# A nanobody against a YCII-related protein from Deinococcus

The nanobody covers a surface where a helix runs beside β-strands on its target, a YCII-related domain-containing protein from Deinococcus. The target sequence may represent a single domain of that protein. Every structure and every effect on binding described here is a computed prediction, not a measurement.

Target sequence: MSENLFVLIVKYIRPSAEVEARRVEHREWLDVYYRQGRFLVSGPQVPRDGGIILAKGGTKADWEKIAQEDPFVTSGVAVYEVIEFEPVKRHGSLNLPDVPAVQ

Starting nanobody (VHH): QVQLVESGGGLVQAGDSLTLSCAASGRTISDLAMGWFRQHPGKEREFVASISSSGFATYYADSVKGRFTISRDDVKNMVYLQMNSLKPEDTAVYYCAASRFFITRGNEEIIDYWGQGTQVTVSS

This is the structural model for those sequences.
């Protein structure tokens, strides 16, 4: 059985200079979960009103709590939405072996 | 579209407890973060408490920590604020709020739906 995936949507609620002041800490926080294999890909939205993180495994409650630990959130510059989905198809180039690949 | 209606306000004595309810209609609130705000006379509205869509993450203003508890019942489409050890300073109009984003202390701009408010008055 494949694990569920999560889209973590970051919305900036302060001016860009204040967000930039926290970006190094935020990236260090991201790296914790990347090294655990729990974050798959992330980046700023276009236009740059926030960010998106694709996460793997756990529960929605887990990610809600983890998101509150983000330096963007603890410093008050961003808020999160957490969306859970059940992956049912993937392109074969994505390293998610428990999700059926379309060849 | 969600409509939020608060109830359970009233006049109580300092030290009393009171439970506020927020009934939601229009659609289920199961995918929304919920919160309570309050407005003291002549003041801007301030954050009180929030609860995540899953119900497991909560956040409280420092002035109410340990005294107030937010909870939700997604089957009944209800949100509650249990207020214990009430003080005259808790006198305010209390508003239920809903957002797609988790509500922390900060800007009201993320709030998608507001209730109309219920008055709580705490006499000394």
């Amino acid at each position: 059985m494949s694990e569920n995936l999560f889209v973590l949507i970051v919305k900036y609620i302060r001016p860009s200079a204040e967000v930039e002041a926290r970006r190094v800490e935020h990236r260090e926080w991201l790296d914790v979960y990347y090294r655990q294999g729990r974050f798959l890909v992330s980046g700023p939205q276009v236009p740059r009103d926030g960010g998106i993180i694709l996460a793997k495994g756990g529960t929605k409650a887990d990610w809600e709590k983890i998101a509150q630990e983000d330096p963007f959130v603890t410093s008050g510059v961003a808020v999160y939405e957490v969306i859970e989905f059940e992956p049912v198809k993937r392109h074969g180039s994505l390293n998610l072996p428990d999700v059926p690949a379309v060849q | 579209q969600v409509q939020l209606v608060e109830s359970g306000g009233g006049l109580v004595q300092a030290g009393d407890s009171l439970t506020l309810s927020c009934a939601a209609s229009g659609r289920t609130i199961s995918d929304l973060a919920m919160g309570w705000f309050r407005q003291h006379p002549g003041k801007e509205r301030e954050f009180v408490a929030s609860i995540s869509s899953s119900g497991f993450a909560t956040y409280y203003a420092d002035s109410v920590k340990g005294r107030f508890t937010i909870s939700r019942d997604d089957v009944k489409n209800m949100v509650y604020l249990q207020m214990n050890s009430l003080k005259p300073e808790d006198t305010a109009v209390y508003y239920c709020a809903a957002s797609r984003f988790f509500i922390t202390r900060g800007n009201e701009e993320i709030i998608d739906y507001w209730g109309q408010g219920t008055q709580v008055t705490v006499s000394s």

Residues are numbered sequentially along each chain, with no antibody numbering scheme. The target's helix presents K60, A61, E64, K65 and Q68, while its strands present I9, K11, V79, Y80 and E81, with I13 in a nearby loop. The binder's CDR2 lies along the helix, and its CDR3 lies mainly across the strands.

A script chooses the mutations. Each mutant is made from, and compared with, the current lead, which at first is the starting nanobody.

## The CDR2 serines and the CDR3 phenylalanines

S52P, in the binder's CDR2, scores below the starting design and is dropped. The serine donates a hydrogen bond to the target's E64, whereas proline only rests against that residue. The binder's F102 picks up contacts with the target's E64, Y80 and V82, to no net benefit. The lost hydrogen bond need not be the cause, since proline also restricts the backbone and may strain the loop.

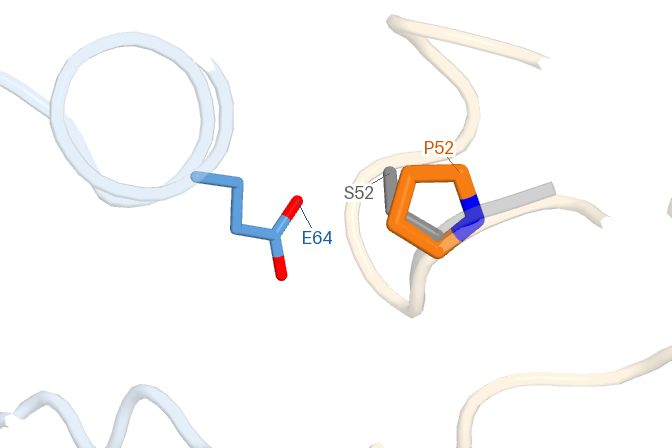
S52P beside the target's E64, with the old side chain in gray, the new one in orange and target residues in blue. In every panel, a dashed line is a polar contact in that particular model; the text goes by what most predictions agree on, which may be fewer bonds.

The CDR3 double mutant F101Q and F102L is far less likely to bind, by the model. In the lead, F101 lies against the target's K11, V79, Y80 and E81. F102 touches Q68, and its backbone hydrogen-bonds to that of Y80. With both rings gone, the binder cannot be placed reliably. Losing so much flat, nonpolar surface is a plausible cause, though the two mutations cannot be judged separately.

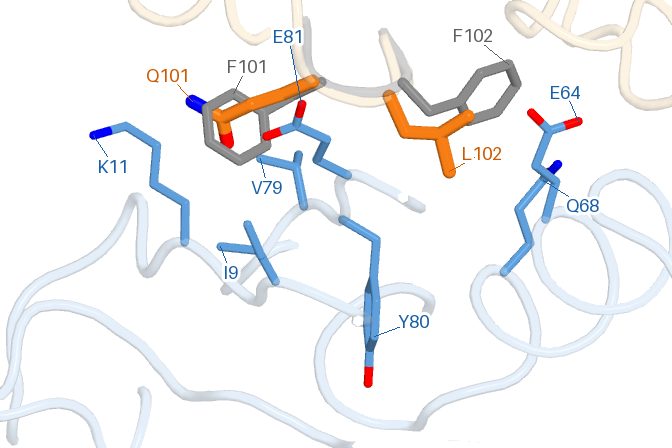
F101Q and F102L overlaid on the earlier design's pose, with the target's I9, K11, E64, Q68, V79, Y80 and E81.

The calculation strongly disfavors S53Y, in CDR2. The serine hydroxyl hydrogen-bonds to both K60 and E64 on the target's helix, and the tyrosine mutant has no dependable bound arrangement. Tyrosine also has a hydroxyl, but carries it at the far end of a ring, so it probably can neither make the same bonds nor fit the same space.

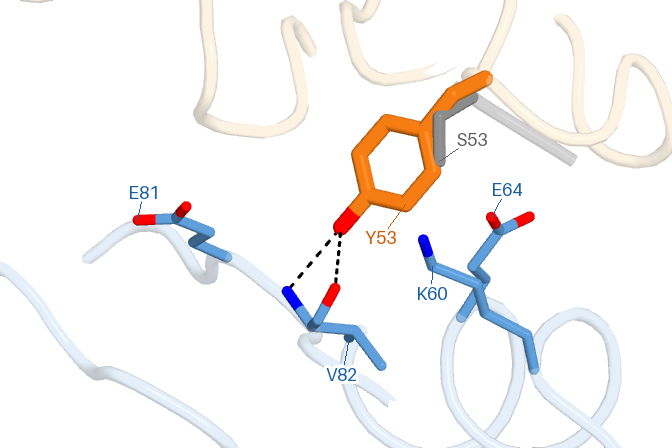
S53Y with the target's K60, E64, E81 and V82.

## CDR3 over the strands and CDR2 at A61

I110V, in CDR3, is inferior by the score. Isoleucine touches the target's K11 and V79, while valine, a carbon shorter, reaches only K11. Elsewhere, the binder's Y59 gains a hydrogen bond and packing with the target's Q68, and F102 meets E64. Valine may simply offer too little nonpolar surface here, and the starting design remains the lead.

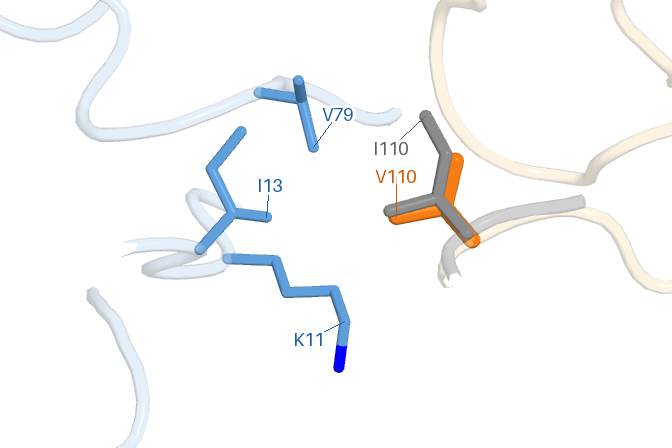
I110V with the target's K11, I13 and V79.

S54K, in CDR2, is expected to hurt badly. S54 sits against the target's A61 and hydrogen-bonds to E64 through both its backbone and its side chain. A lysine might seem a natural partner for that glutamate, yet the model finds no convincing complex. The likely problem is a long side chain where the loop hugs the helix, perhaps compounded by the positive charge of the target's K60.

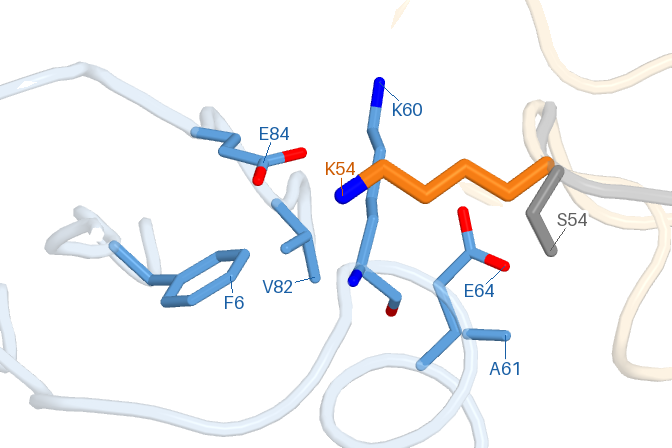
S54K overlaid on the earlier design's pose, with the target's F6, K60, A61, E64, V82 and E84.

I110L, in CDR3, scores above the starting design and becomes the current lead. Like valine, leucine keeps the contact with the target's K11 and gives up V79, although this time the binder's N107 comes to rest on V79. Direct contact between position 110 and V79 is therefore not what separates these mutants. Leucine retains isoleucine's bulk but branches farther from the backbone, which may suit the hydrocarbon stem of K11 better.

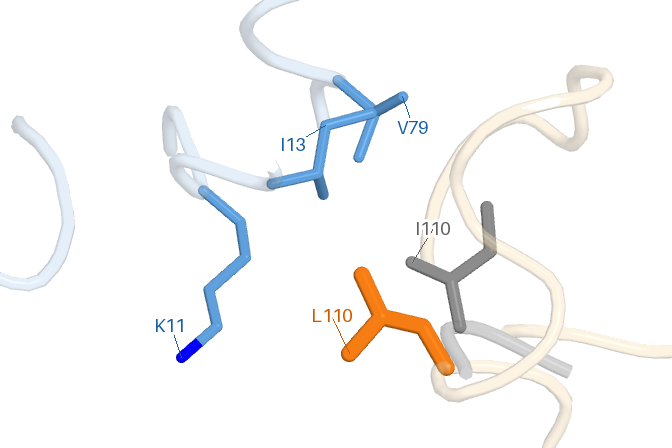
I110L with the target's K11, I13 and V79.

Pairing S54R in CDR2 with F102W in CDR3 gives a mutant far inferior by the score. Neither the hydrogen bonds from S54 to the target's E64 nor the contacts of F102 with Q68 and Y80 can be followed, because the binder's position becomes uncertain. Arginine repeats the long, positive substitution already tried with lysine and could account for the result alone. We learn little about tryptophan at 102.

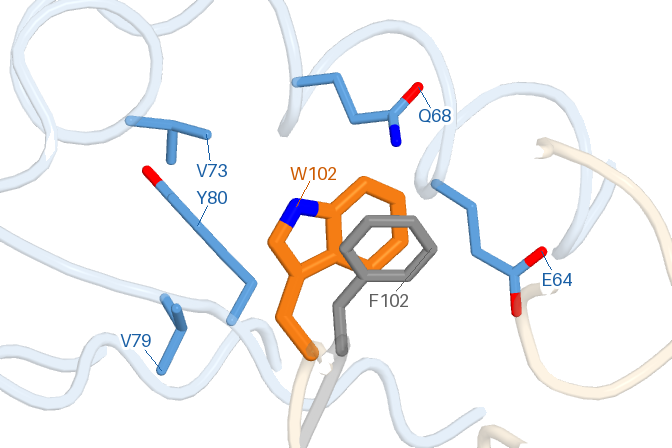
F102W overlaid on the earlier design's pose, with the target's E64, Q68, V73, V79 and Y80.

With L110E in CDR3, the nanobody is much less likely to bind, by the model. Leucine lies against the target's K11, and glutamate could in principle form a salt bridge there, but no trustworthy complex emerges. This suggests that position 110 uses the lysine as a nonpolar surface, and that a carboxylate is costly to tuck in beside it.

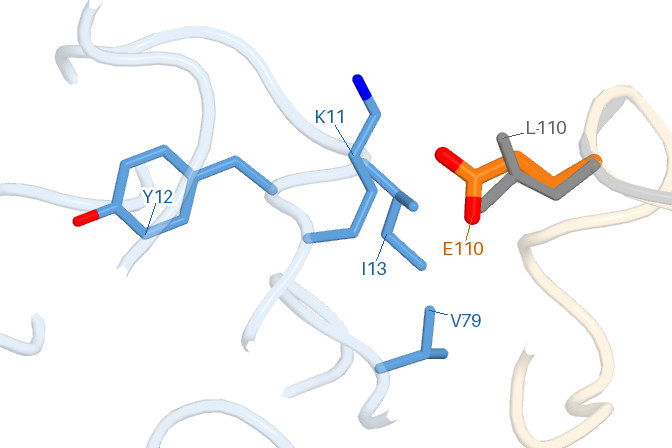
L110E overlaid on the earlier design's pose, with the target's K11, Y12, I13 and V79.

F101N, also in CDR3, scores far below the current lead. The packing against the target's K11, V79, Y80 and E81 disappears, and the nanobody docks differently, with the asparagine hydrogen-bonded to the target's T74. This mutant isolates position 101. It implies that the ring anchors CDR3 on the strands in a way that a small polar amide cannot.

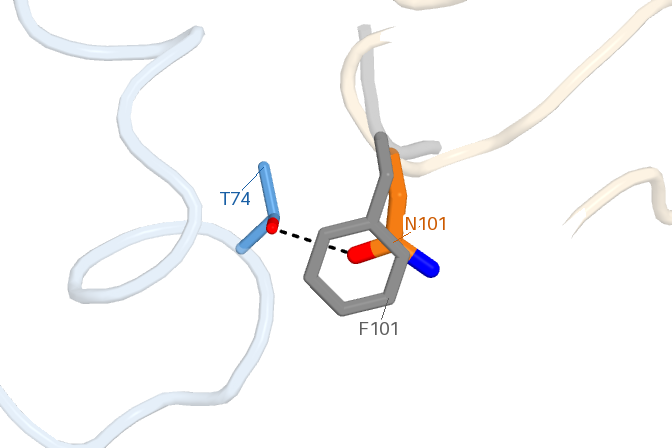
F101N and the target's T74, with the old binder overlaid on the new pose.

## Positions 56 and 57, and the CDR3 contact with E81

The combination of A57L in CDR2 and R105G in CDR3 is favored by the calculation, and both mutations are carried forward. Alanine only grazes the target's E64 and Q68, whereas leucine settles against both. These residues lie about a helical turn apart, and their methylene groups can support a nonpolar side chain. Position 105 makes no consistent target contact as either arginine or glycine. The new packing is the visible change, but removing a charge or loosening CDR3 could also contribute, so neither mutation can take the credit alone.

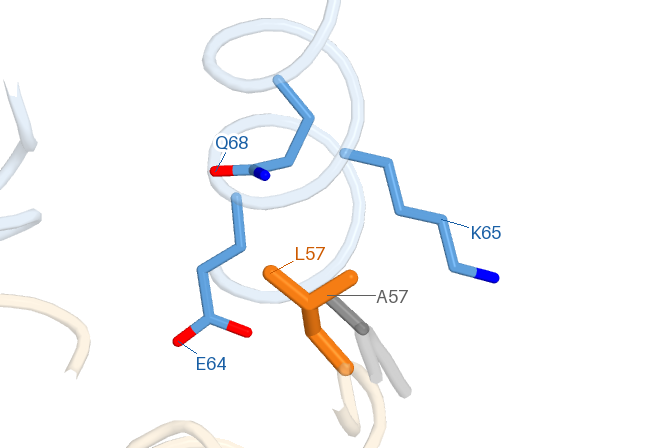
A57L with the target's E64, K65 and Q68.

F56Q, in CDR2, is expected to help, and it joins the lead. Glutamine rests against the target's A61 just as phenylalanine does, so this contact does not require a ring. The differences appear in the neighbors: the backbone of S53 gains a hydrogen bond to the target's E64, and L57 now reaches K65. A slimmer, more flexible side chain may let the whole loop seat better on the helix.

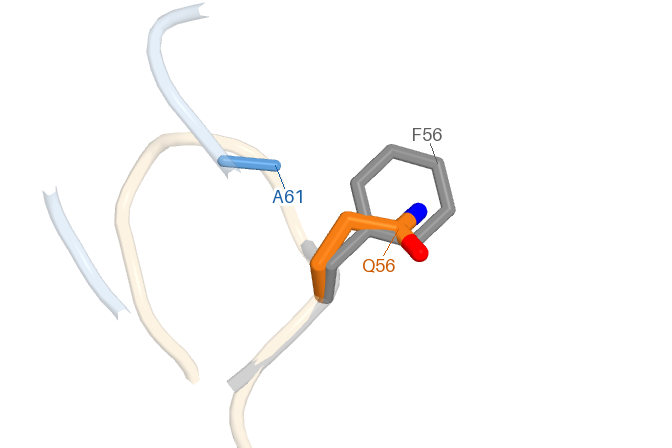
F56Q with the target's A61.

Together, R100S and F101L in CDR3 are heavily disfavored by the calculation. In the lead, R100 lies along the target's E81 and forms a salt bridge with it, next to the patch covered by F101. The mutant has no well-defined place on the target. Leucine keeps position 101 nonpolar, but with the salt bridge removed at the same time, we cannot tell whether it could stand in for the ring.

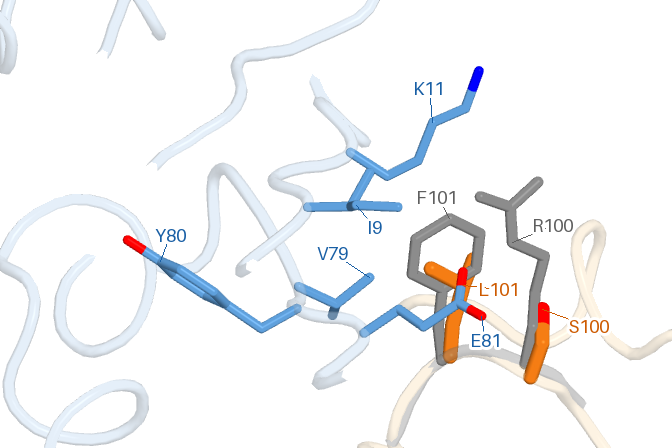
F101L and R100S with the target's I9, K11, V79, Y80 and E81.

## CDR2 around E64

S52A, in CDR2, scores about level with the current lead and is not adopted. Alanine trades the hydrogen bond to the target's E64 for simple packing, while the binder's S54 loses touch with K60 and its L57 with K65. The hydroxyl thus appears dispensable in this background. That makes proline's ring or backbone restriction the likelier explanation for the S52P result.

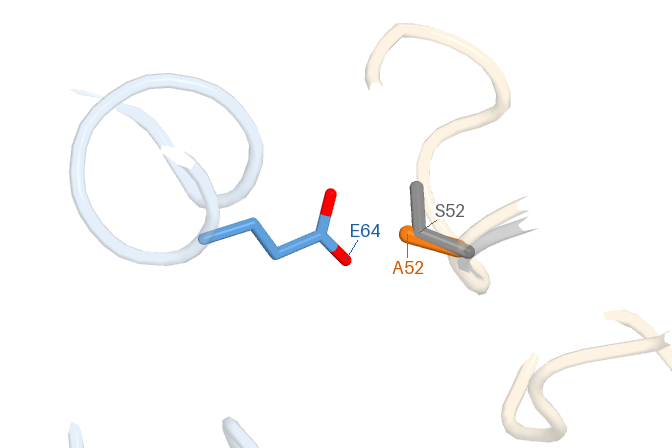
S52A with the target's E64.

By the model, L57Y in CDR2 makes the nanobody less likely to bind. Leucine spans the target's E64, K65 and Q68. Tyrosine keeps E64 and K65, leaves Q68, and lies against A61, hydrogen-bonding to its backbone. The binder's N107 gains contact with the target's I13, but the S53 backbone bond to E64 and the S54 contact with K60 are lost. The larger ring seems to find its own contacts at the expense of the loop's fit, and leucine stays.

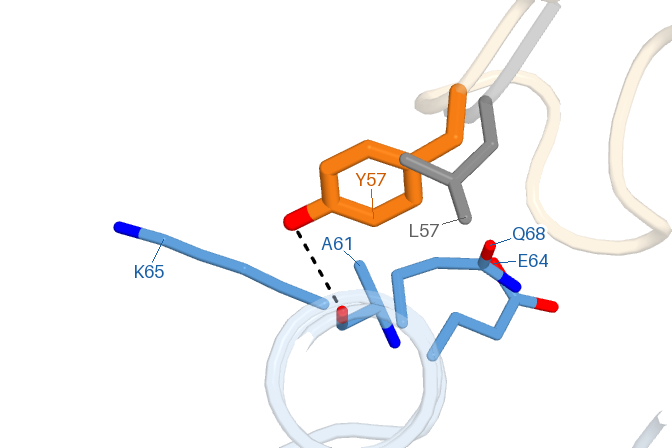
L57Y with the target's A61, E64, K65 and Q68.

L57T, at the same position, is inferior to the lead by the score. The short threonine reaches only the target's Q68. The binder's S52 now leans on E64 and its N107 on I13 and V79, but the S53 backbone bond to E64 and the S54 contact with K60 again disappear. Taken with tyrosine, this suggests that a medium-sized aliphatic side chain best fills the space along the helix.

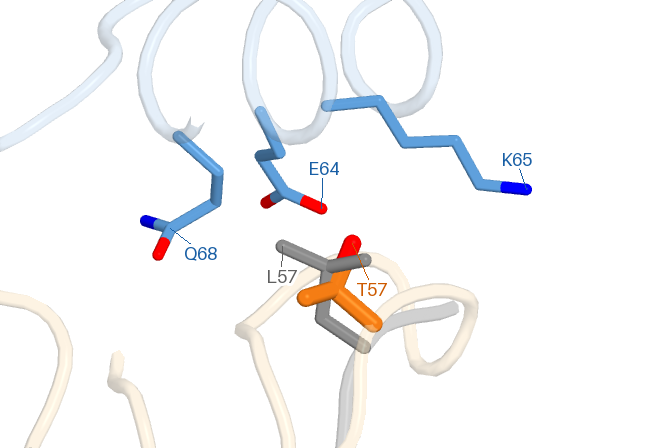
L57T with the target's E64, K65 and Q68.

S53R, in CDR2, scores far below the current lead. Arginine keeps the backbone hydrogen bond to the target's E64, lies against K60 and E81, forms a salt bridge with E81 and hydrogen-bonds to the backbone of V82. It gives up the serine's side-chain bonds to K60 and E64, and the binder's L57 loses K65. The contacts alone do not explain so large a drop. As with tyrosine, a large residue probably cannot replace a small hydroxyl held close to the helix.

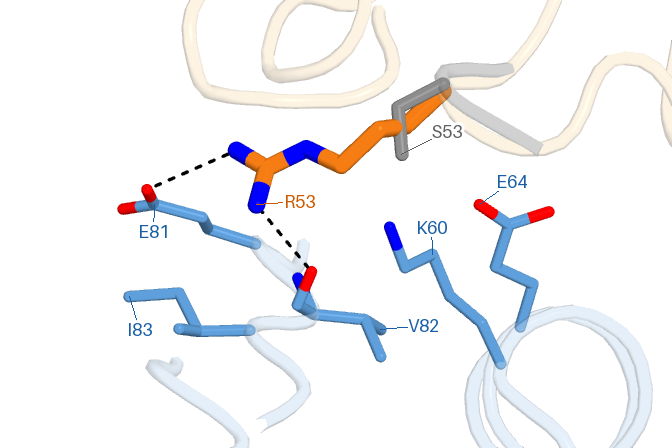
S53R with the target's K60, E64, E81, V82 and I83.

## The assembled interface

The best design of the run carries F56Q, A57L, R105G and I110L. It scores far above the starting nanobody, and the model is confident of its interface.

Final nanobody: QVQLVESGGGLVQAGDSLTLSCAASGRTISDLAMGWFRQHPGKEREFVASISSSGQLTYYADSVKGRFTISRDDVKNMVYLQMNSLKPEDTAVYYCAASRFFITGGNEELIDYWGQGTQVTVSS

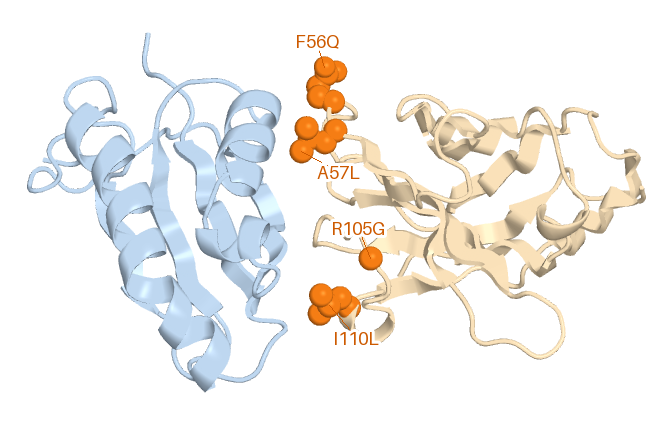
The whole final complex, with the target in pale blue, the binder in pale orange and the side chains that differ from the start as orange spheres.

## What this target wants from a binder

On the helix, the predictions favor a close-fitting CDR2 centered on the target's E64. Binder positions 53 and 54 do best as serines, hydrogen-bonding to E64 and, from 53, to K60. Position 52 accepts serine or alanine. Glutamine is preferred to phenylalanine at 56, against A61, and leucine to tyrosine or threonine at 57, across E64, K65 and Q68.

On the strands, they favor phenylalanine at binder position 101, covering the target's K11, V79, Y80 and E81, and leucine at 110 against K11. R100, with its salt bridge to E81, and F102, with its backbone bond to Y80, are sensible to keep, although neither is tested alone. Glycine at 105 is likewise never isolated.

The predictions argue against proline at 52, large or long positive side chains at 53 and 54, polar amides at 101, and valine or glutamate at 110. Although the site is rich in charged residues, the calculation disfavors each mutant that adds a charge to it, and favors small hydrogen-bonding groups and well-fitted nonpolar side chains.